The target, a GNAT family acetyltransferase from Promicromonosporaceae: MPDLLIAQRHPAHLDRVVEALRLVHETDHYPMVWPDDPIAWLTPAGMLDAWIALADDGTVVGHVMLVAGDNVEHADQLAAAAGVSMTGLAGVGRLFVTPKARGTGVAAALLERVEDTPSRRGRRLALDVVDDGGQAIRLYERLGWVRVTTGPASWTGPDGVRPQSAAYLCPR

The starting minibinder, 66 residues long: RRILYFDYDTGYFRGSVSPAEFERLRRFLEALFEDIPDPELLERVIRRLRELAEQGQSDYDFFAFA

The two are predicted to dock like this:
Amino acid sequence: MPDLLIAQRHPAHLDRVVEALRLVHETDHYPMVWPDDPIAWLTPAGMLDAWIALADDGTVVGHVMLVAGDNVEHADQLAAAAGVSMTGLAGVGRLFVTPKARGTGVAAALLERVEDTPSRRGRRLALDVVDDGGQAIRLYERLGWVRVTTGPASWTGPDGVRPQSAAYLCPR
Amino acid sequence: RRILYFDYDTGYFRGSVSPAEFERLRRFLEALFEDIPDPELLERVIRRLRELAEQGQSDYDFFAFA
């Protein structure tokens, strides 16, 4: 009995995605600063594609985005480690799961869909994540993603400090 | 956990399609399409999945109409 649908995000889904992001922000402070325009934050210039995870009642419980490789922190180091040019790299961004859906395989399913999409074909897949000792890093490493580097992000948090960002390559 | 995958622009579909599960799948798709102004696409997807369910396909990955 299926209990989750991973689907391509349609522009009409964005209000439901914002509600999911709000729940995540309230619990985890992701994004660290609530965006002035959540729709714009979910439709950045570097976006290539996006997917949602939908529960059977129509609630969005997860989200992931495929982005151009230069949208990932430490992209030069990632491309070098993968042995590709920048255009041979693609990134995972805006990956989040609502609190009640965590620990149920949603994030892994979203990552699998990104790995399988034709729009990343021919590119090595990478991501960056704030290195706060959290569960996201354990998930990526359990799924076989390989840490390439750790260093300060290009952006500043609300305290004026650049958070530490870990950069990973997908093993495939 | 049993997960279905569907991309509306290519028709990519992966997951189980069985007669016993069809009504659940239909409800998922209706919830997905609630805000999408393309009822003709929803009808085509539902029709294709009903055909597959009637053919007895179960627990196989496939691409519906891409």
């Amino acid at each position: 009995m299926p209990d989750l649908l991973i689907a391509q995000r349609h522009p009409a889904h964005l209000d439901r995605v914002v509600e999911a992001l709000r729940l995540v922000h309230e619990t985890d402070h992701y994004p660290m600063v609530w965006p002035d325009d959540p729709i714009a934050w979910l439709t950045p210039a570097g976006m290539l594609d996006a997917w949602i995870a939908l529960a059977d009642d129509g609630t969005v419980v997860g989200h992931v985005m495929l982005v151009a490789g230069d949208n990932v922190e430490h992209a030069d180091q990632l491309a070098a480690a993968a042995g590709v040019s920048m255009t041979g790299l693609a990134g995972v961004g805006r990956l989040f799961v609502t609190p009640k859906a965590r620990g149920t395989g949603v994030a892994a399913a979203l990552l699998e869909r990104v790995e399988d999409t034709p729009s990343r074909r021919g590119r090595r897949l990478a991501l960056d994540v704030v290195d706060d000792g959290g569960q996201a890093i354990r998930l990526y490493e359990r799924l076989g993603w390989v840490r390439v580097t750790t260093g300060p992000a290009s952006w500043t948090g609300p305290d004026g400090v650049r958070p530490q960002s870990a950069a990973y390559l997908c093993p495939r | 956990r049993r997960i279905l995958y569907f991309d509306y622009d290519t028709g990519y579909f992966r997951g189980s399609v069985s007669p016993a599960e069809f009504e659940r799948l239909r409800r998922f798709l209706e919830a997905l399409f609630e805000d999408i102004p393309d009822p003709e696409l929803l009808e085509r997807v539902i029709r294709r999945l009903r055909e597959l369910a009637e053919q007895g396909q179960s627990d196989y990955d496939f691409f519906a109409f891409a």

The site centers on the target's first strand, Leu4 to Gln8, which pairs with the binder's first strand through backbone hydrogen bonds. On one side, a binder helix covers target Leu5, Ala7 and Leu54 and reaches His13 and Arg16. On the other, the binder's strands meet target Ile6, Trp51 and Arg113.

All structures and effects on binding described here are computed, and none is measured. Each candidate is compared with the template, the best design so far. Residues belong to the binder unless marked as the target's.

Problem: Arg1 bonds to target Asp3 and Thr104, while Arg24 and Asp35 form salt bridges with target Asp56 and Arg16, respectively. What does Arg1Lys + Arg24Phe + Asp35Trp do?

Solution: Predicted affinity falls sharply, and the template stays. Lys1 rests against target Asp3, Phe24 against target Met1 and Pro2, and Trp35 against target Ala12, His13 and Arg16. Three salt bridges disappear, and the aromatic contacts apparently cannot compensate.

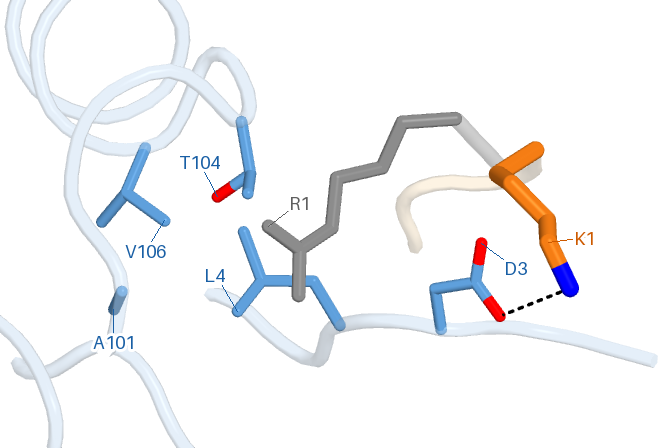
Arg1Lys near target Asp3 and Thr104, with the old side chain gray, the new one orange and target residues blue. Throughout, dashed lines are the polar contacts of just the one model drawn; the discussion ignores those that don't recur across predictions.

Problem: On the first strand, Ile3 touches target Leu4, and Asp7 bonds to target Gln8, Trp51 and Arg113. How does Ile3Lys + Asp7Phe fare?

Solution: Predicted binding is greatly reduced. Lys3 meets target Ala109, and Phe7 lies against target Gln8 and Arg113 without aspartate's bonds. Arg14 also loses its salt bridges. Adding charge to a nonpolar patch and removing it from a polar one may both hurt.

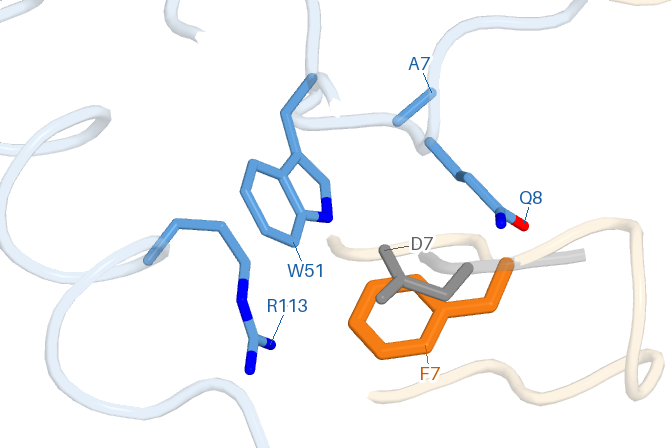
Asp7Phe beside target Gln8, Trp51 and Arg113.

Problem: Leu4 pairs with the target strand, Tyr5 contacts target Ile6, Glu112 and Arg113, and loop residue Tyr8 touches target Gln8 and His10. What follows from Leu4Met + Tyr5Phe + Tyr8Pro?

Solution: This candidate is expected to be a far weaker binder. It cannot be placed reliably on the target, so contacts offer no explanation. Proline might distort the loop after the pairing strand.

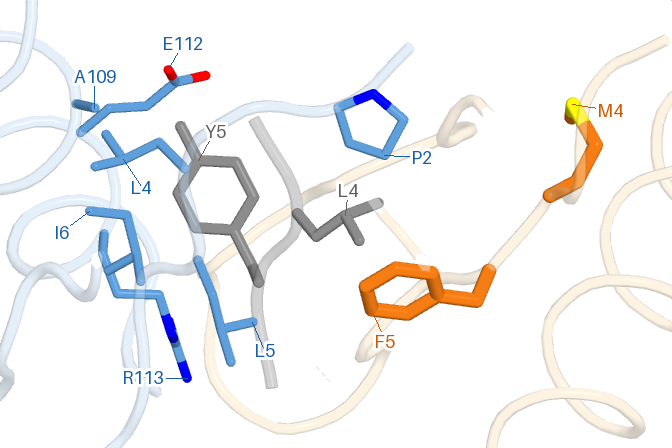
Leu4Met + Tyr5Phe laid onto the template's pose, near target Pro2, Ile6 and Arg113.

Problem: On the second strand, Tyr12 touches target Arg113 and Arg14 bridges to target Glu112 and Asp116. In the helix, Ala31's backbone bonds to target Arg16. What about Tyr12Gln + Arg14Lys + Ala31Glu?

Solution: The combination is computed to be strongly unfavorable. Gln12 has no lasting contact, Lys14 keeps only the bridge to target Asp116, and Glu31 grazes target Arg16. Losses on both flanks probably add up.

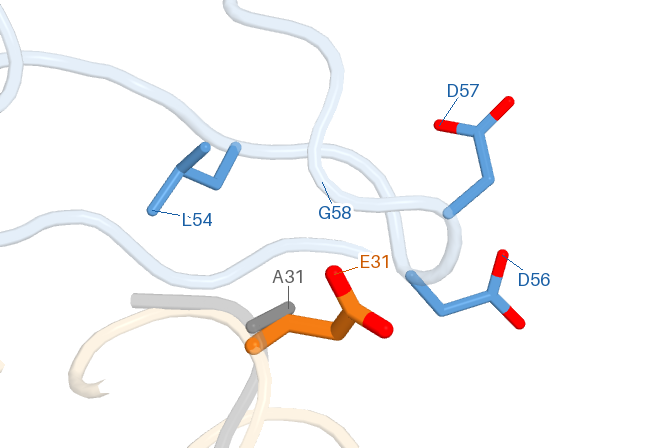
Ala31Glu with target Leu54, Asp56 and Gly58.

Problem: Helix residue Leu32 nestles among target Leu5, Ala7, His13 and Leu54. In the following loop, Ile36 touches target His10, which Pro37 only brushes. How does Leu32Trp + Ile36Leu + Pro37His compare?

Solution: Predicted affinity falls steeply. Leu36 keeps its contact and His37 holds none. Trp32 leaves target Leu5 and Ala7 and reaches Ile52, while neighboring Phe28 changes partners. The indole may be too large for this hollow.

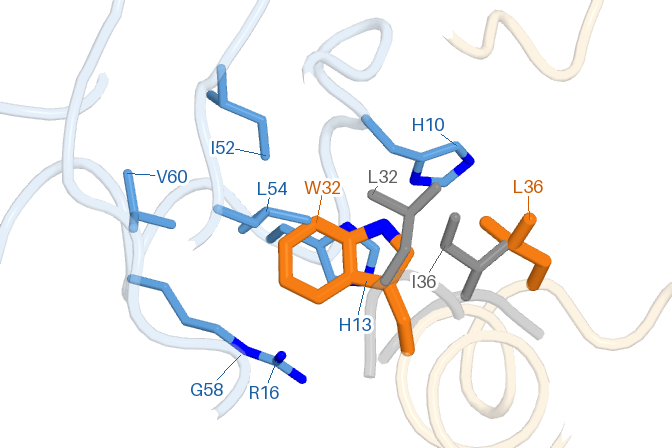
Leu32Trp + Ile36Leu among target His10, His13, Ile52 and Leu54.

Problem: Asp7 bonds to target Gln8, Trp51 and Arg113, and helix residue Glu21 to the backbone of target Met1. What happens with Asp7Val + Glu21Val?

Solution: Predicted binding is much reduced. Both valines merely skim the target, and residues 8 and 9 lose contacts with target Gln8. Valine's side chain cannot accept hydrogen bonds as a carboxylate does, a likely cause.

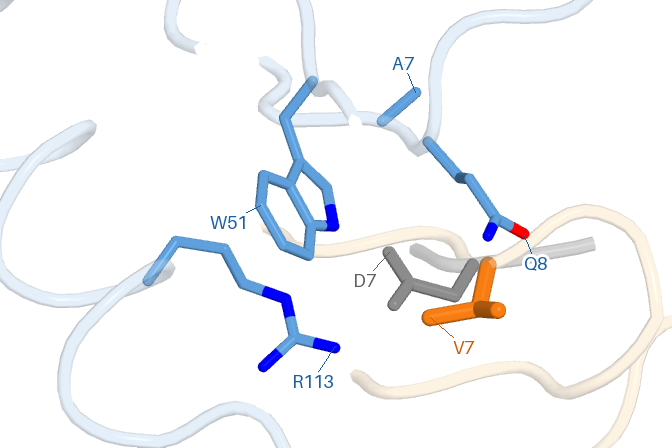
Asp7Val near target Gln8, Trp51 and Arg113.

Problem: Phe6 pairs through its backbone with target Ile6 and Gln8, and Leu32 covers target Leu5, Ala7 and Leu54. What is the effect of Phe6Ser + Leu32Tyr?

Solution: A much weaker binder is expected. Tyr32 keeps leucine's packing partners and bonds to the backbone of target Gln8. However, Ser6 and Asp7 lose their bonds to that residue, suggesting that the strand pairing frays.

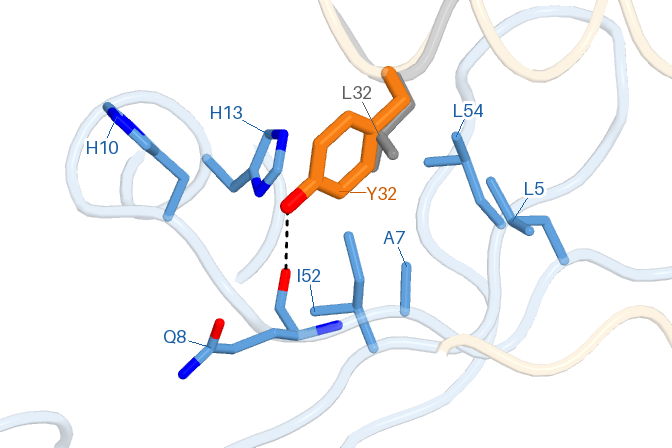
Leu32Tyr among target Leu5, Ala7, Gln8 and Leu54.

Problem: Leu4's side chain touches target Pro2, and loop residue Asp9 hydrogen-bonds to target Gln8. Where does Leu4Met + Asp9Ser lead?

Solution: Predicted binding is improved, and this candidate becomes the template. Met4 preserves the strand pairing and adds target Leu5, Ser9 keeps both hydrogen bonds, and Phe28 gains target Leu54. Flexible methionine may fill the nonpolar space better, though either swap could be responsible.

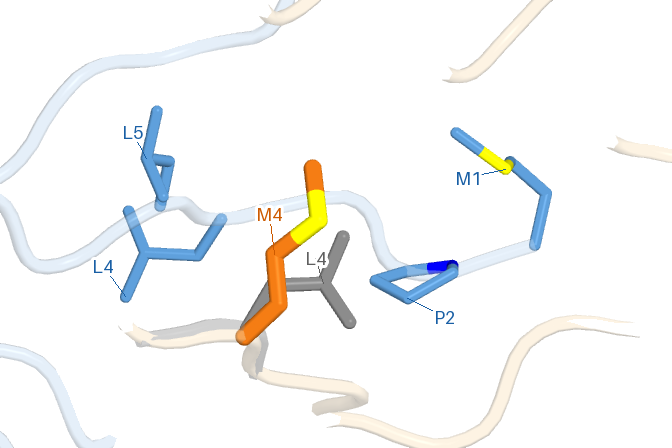
Leu4Met beside target Pro2 and Leu5.

Problem: Arg2 pairs with the backbone of target Asp3 and Leu4, Phe6 with target Ile6 and Gln8, and Glu21 bonds to target Met1. What does Arg2Met + Phe6Met + Glu21Ile bring?

Solution: Predicted affinity falls far below the template's. Met2 retains only the bond to target Leu4, Met6 loses its pairing, and Ile21 makes no stable contact. Side chains seem to matter here even where the backbone does the bonding.

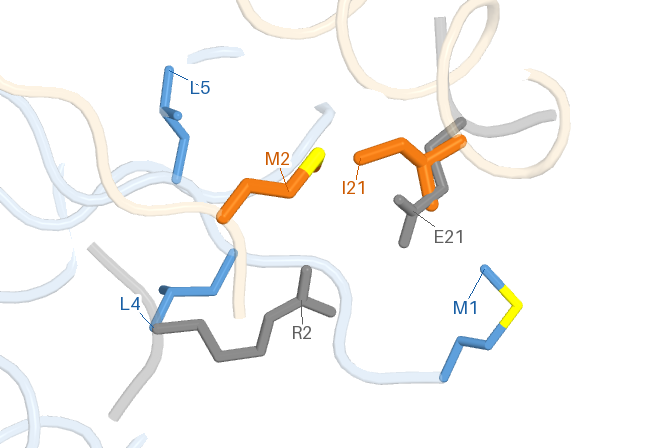
Arg2Met + Glu21Ile near target Met1 and Leu4, with the old binder laid onto the new pose.

Problem: Arg2 lies against target Met1 and Pro2, Tyr8 against target Gln8 and His10, and Arg14 bridges to target Glu112. How does Arg2Leu + Tyr8Gln + Arg14Tyr turn out?

Solution: These swaps are computed to be highly unfavorable. Gln8 keeps tyrosine's contacts, but Leu2 pairs less fully, Tyr14 forms no bridge, and Arg1 loses bonds to target Asp3 and Thr104. The missing polar links plausibly contribute.

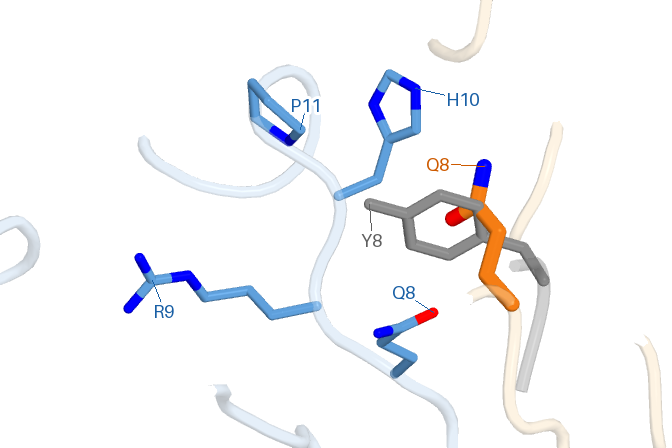
Tyr8Gln beside target Gln8 and His10.

Problem: Ile3 touches target Leu4, and loop residue Glu34 grazes target Arg16. What comes of Ile3Val + Glu34Lys?

Solution: Predicted binding is essentially unchanged, so the template stays. Val3 trades its contact for target Ile6 and Ala109, and Lys34 only brushes the surface. One nonpolar contact probably substitutes for another, with the charge reversal too peripheral to matter much.

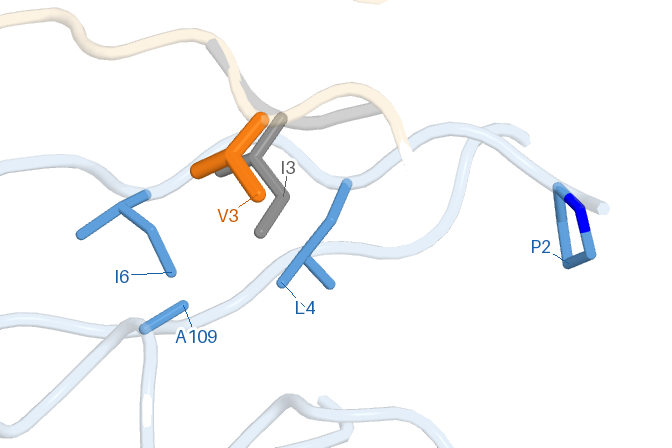
Ile3Val among target Leu4, Ile6 and Ala109.

Problem: Ile3 meets target Leu4, Tyr8 meets target Gln8 and His10, and Ile36 shares that histidine. What does Ile3Val + Tyr8Pro + Ile36Val do?

Solution: Predicted affinity falls heavily. Both valines gain neighbors, but Pro8 and Ser9 lose backbone bonds to target Gln8, and Arg1 and Asp7 lose salt bridges. Proline, rigid and lacking an amide hydrogen, is the main suspect, although it is not tested alone.

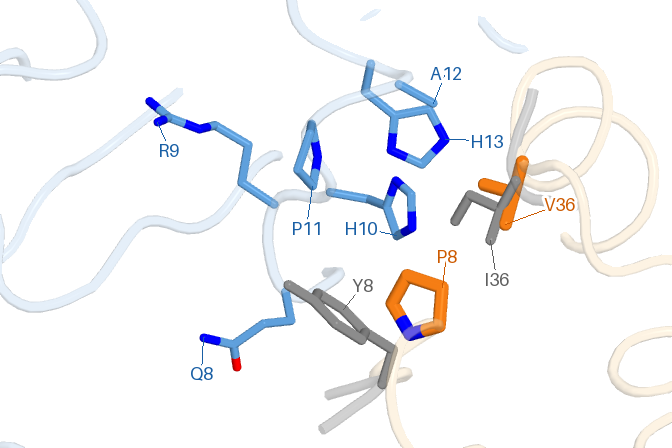
Tyr8Pro + Ile36Val near target Gln8, His10 and His13.

Problem: Tyr8 and Ile36 both touch target His10, while Glu34 hardly reaches target Arg16. How does Tyr8Phe + Glu34Lys + Ile36Val fare?

Solution: Predicted affinity rises, and all three swaps enter the template. Phe8 keeps the backbone bond to target Gln8 and adds target His13, Lys34's backbone bonds to target Arg16, and Val36 holds target His10. The slimmer side chains may fit better around the histidines, but the credit belongs to the set.

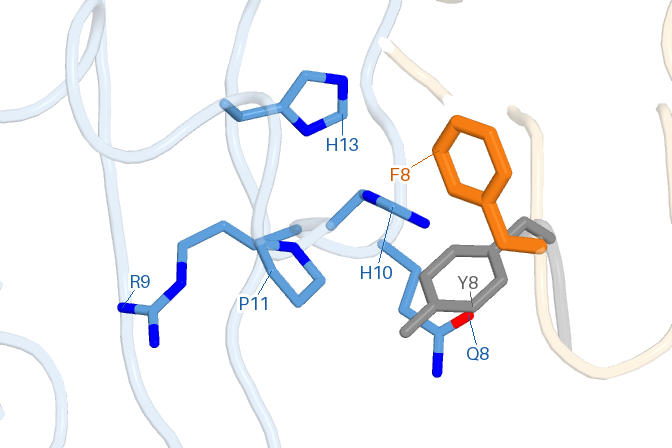
Tyr8Phe with target Gln8, His10 and His13.

Problem: Ile3 now touches target Leu4 and Ile6. Tyr5 lies against target Ile6, Ala7, Trp51 and Arg113, hydrogen-bonding to the tryptophan. What about Ile3Val + Tyr5Phe?

Solution: The pair is computed to be roughly neutral and is not kept. Val3 adds target Ala109, and Phe5 retains the packing without the hydrogen bond. The ring appears to matter more than its hydroxyl.

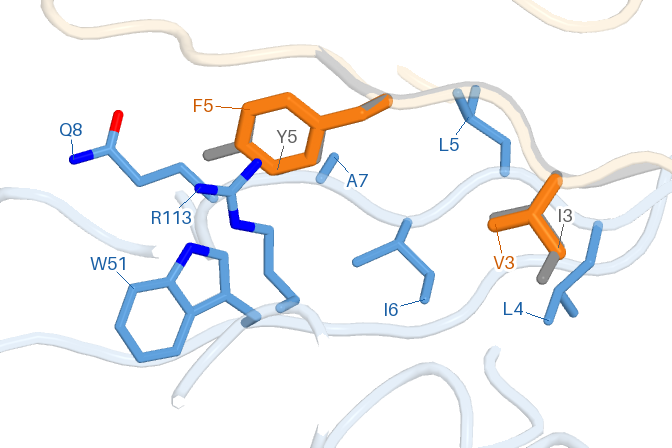
Ile3Val + Tyr5Phe near target Leu4, Ile6, Trp51 and Arg113.

Problem: Phe6 bonds to target Ile6 and Gln8, and Ala31 to target Arg16, all through the binder's backbone. What follows from Phe6Ile + Ala31Ser?

Solution: This candidate is expected to be a far weaker binder. Ile6 stays paired and touches target Leu5, but Ser31 loses its hold and the binder shifts. Perhaps the original residues help set the helix against the strand.

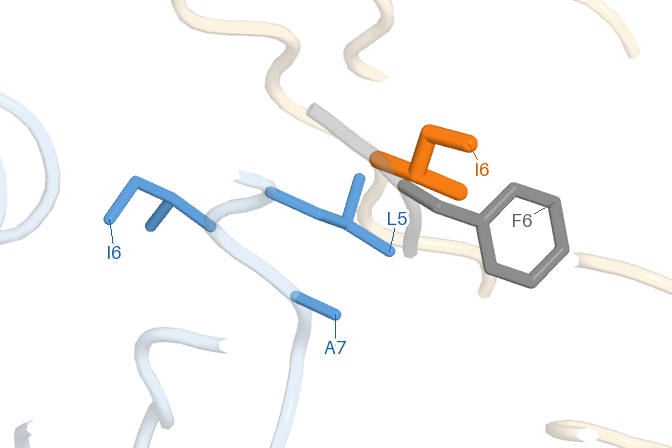
Phe6Ile beside target Leu5, Ile6 and Ala7.

Problem: Arg1 touches target Met1 and Leu4 and bonds to target Thr104, while Ile3 covers target Leu4 and Ile6. How does Arg1Asp + Ile3Phe compare?

Solution: Predicted binding is about unchanged, and the template stands. Asp1 nearly leaves the surface, whereas Phe3 extends to target Gly105, Val106 and Ala109. The wider nonpolar contact may offset the lost bonds, or Arg1 may contribute little.

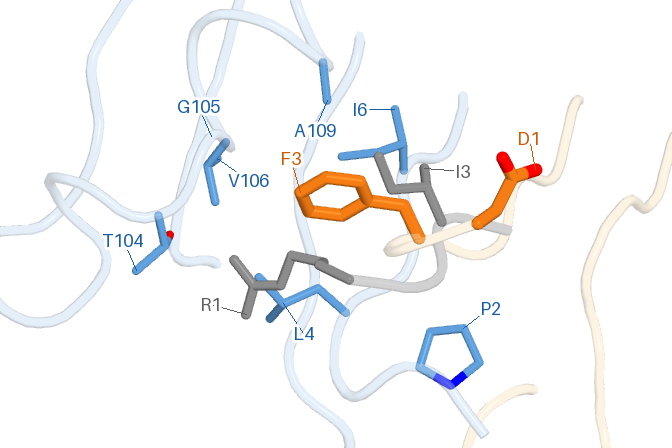
Arg1Asp + Ile3Phe near target Leu4, Thr104, Val106 and Ala109.

Problem: Helix residue Phe28 spans target Asp3 to Leu5 and Leu54 to Asp56, while Ile3 and Tyr5 share target Ile6. What happens with Ile3Val + Tyr5Phe + Phe28Met?

Solution: Predicted affinity holds about level, and the swaps are not adopted. Val3 and Phe5 sit as before, and Met28 reaches only target Asp3, Leu5 and Asp56. Since the first two swaps are neutral together, methionine seems an adequate nonpolar filler.

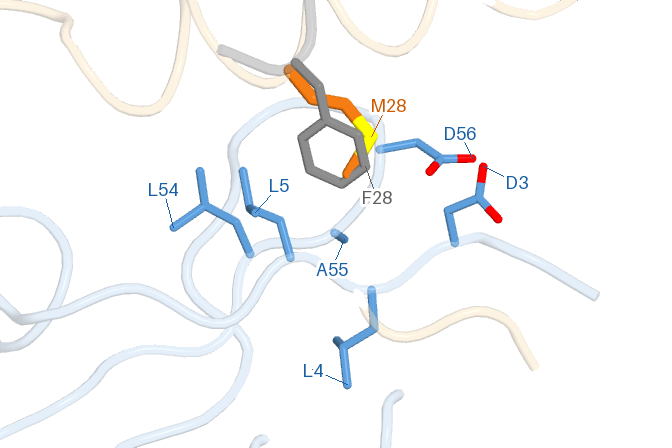
Phe28Met among target Asp3, Leu5, Leu54 and Asp56.

Problem: Tyr5 rests on target Ile6, Ala7, Trp51 and Arg113, and Val36 on target His10. What is the effect of Tyr5Gln + Val36Phe?

Solution: Predicted binding is severely reduced. Phe36 adds target Ala12 and His13, but Gln5 scarcely meets the target, and Arg24 loses its bridge to target Asp56. Removing the ring at position 5 is a likely cause, though bulk at 36 could also hurt.

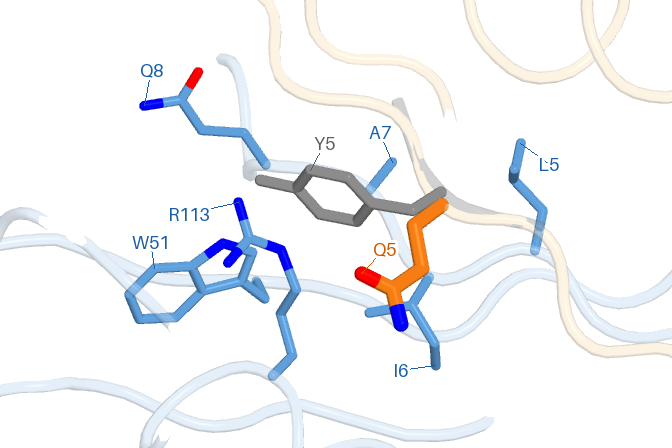
Tyr5Gln beside target Ile6, Ala7, Trp51 and Arg113.

The best design carries Leu4Met + Tyr8Phe + Asp9Ser + Glu34Lys + Ile36Val and is expected to be a much stronger binder than the start.

Its sequence: RRIMYFDFSTGYFRGSVSPAEFERLRRFLEALFKDVPDPELLERVIRRLRELAEQGQSDYDFFAFA

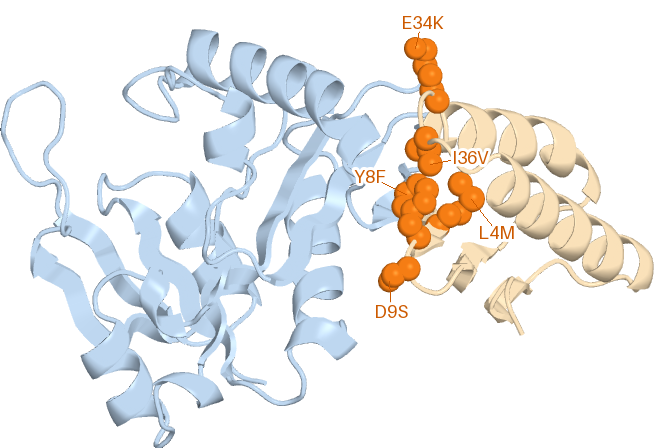
The final complex, with the target pale blue, the binder pale orange and the side chains that differ from the start as orange spheres.

The predictions favor a binder whose positions 2, 4 and 6 pair with the backbone of target Leu4, Ile6 and Gln8, followed by a loop that also bonds to that glutamine. Along this stretch they favor a nonpolar side chain at 3, where size can vary, an aromatic ring at 5, and phenylalanine at 6. Met4 with Ser9 is favorable as a pair, as is Phe8 with Lys34 and Val36 around target His10, His13 and Arg16.

On the helix, the modelled preference is for leucine at 32 and phenylalanine or methionine at 28 over target Leu5, with Arg24 facing the acidic target Asp3 and Asp56. The predictions argue against proline at 8, lysine at 3, glutamine at 5, large aromatics at 32, nonpolar replacements for Asp7 or Glu21, and swapping out Arg2, Phe6, Arg14 or Ala31. Each of these warnings comes from combined swaps, so the blame on any single position remains an inference.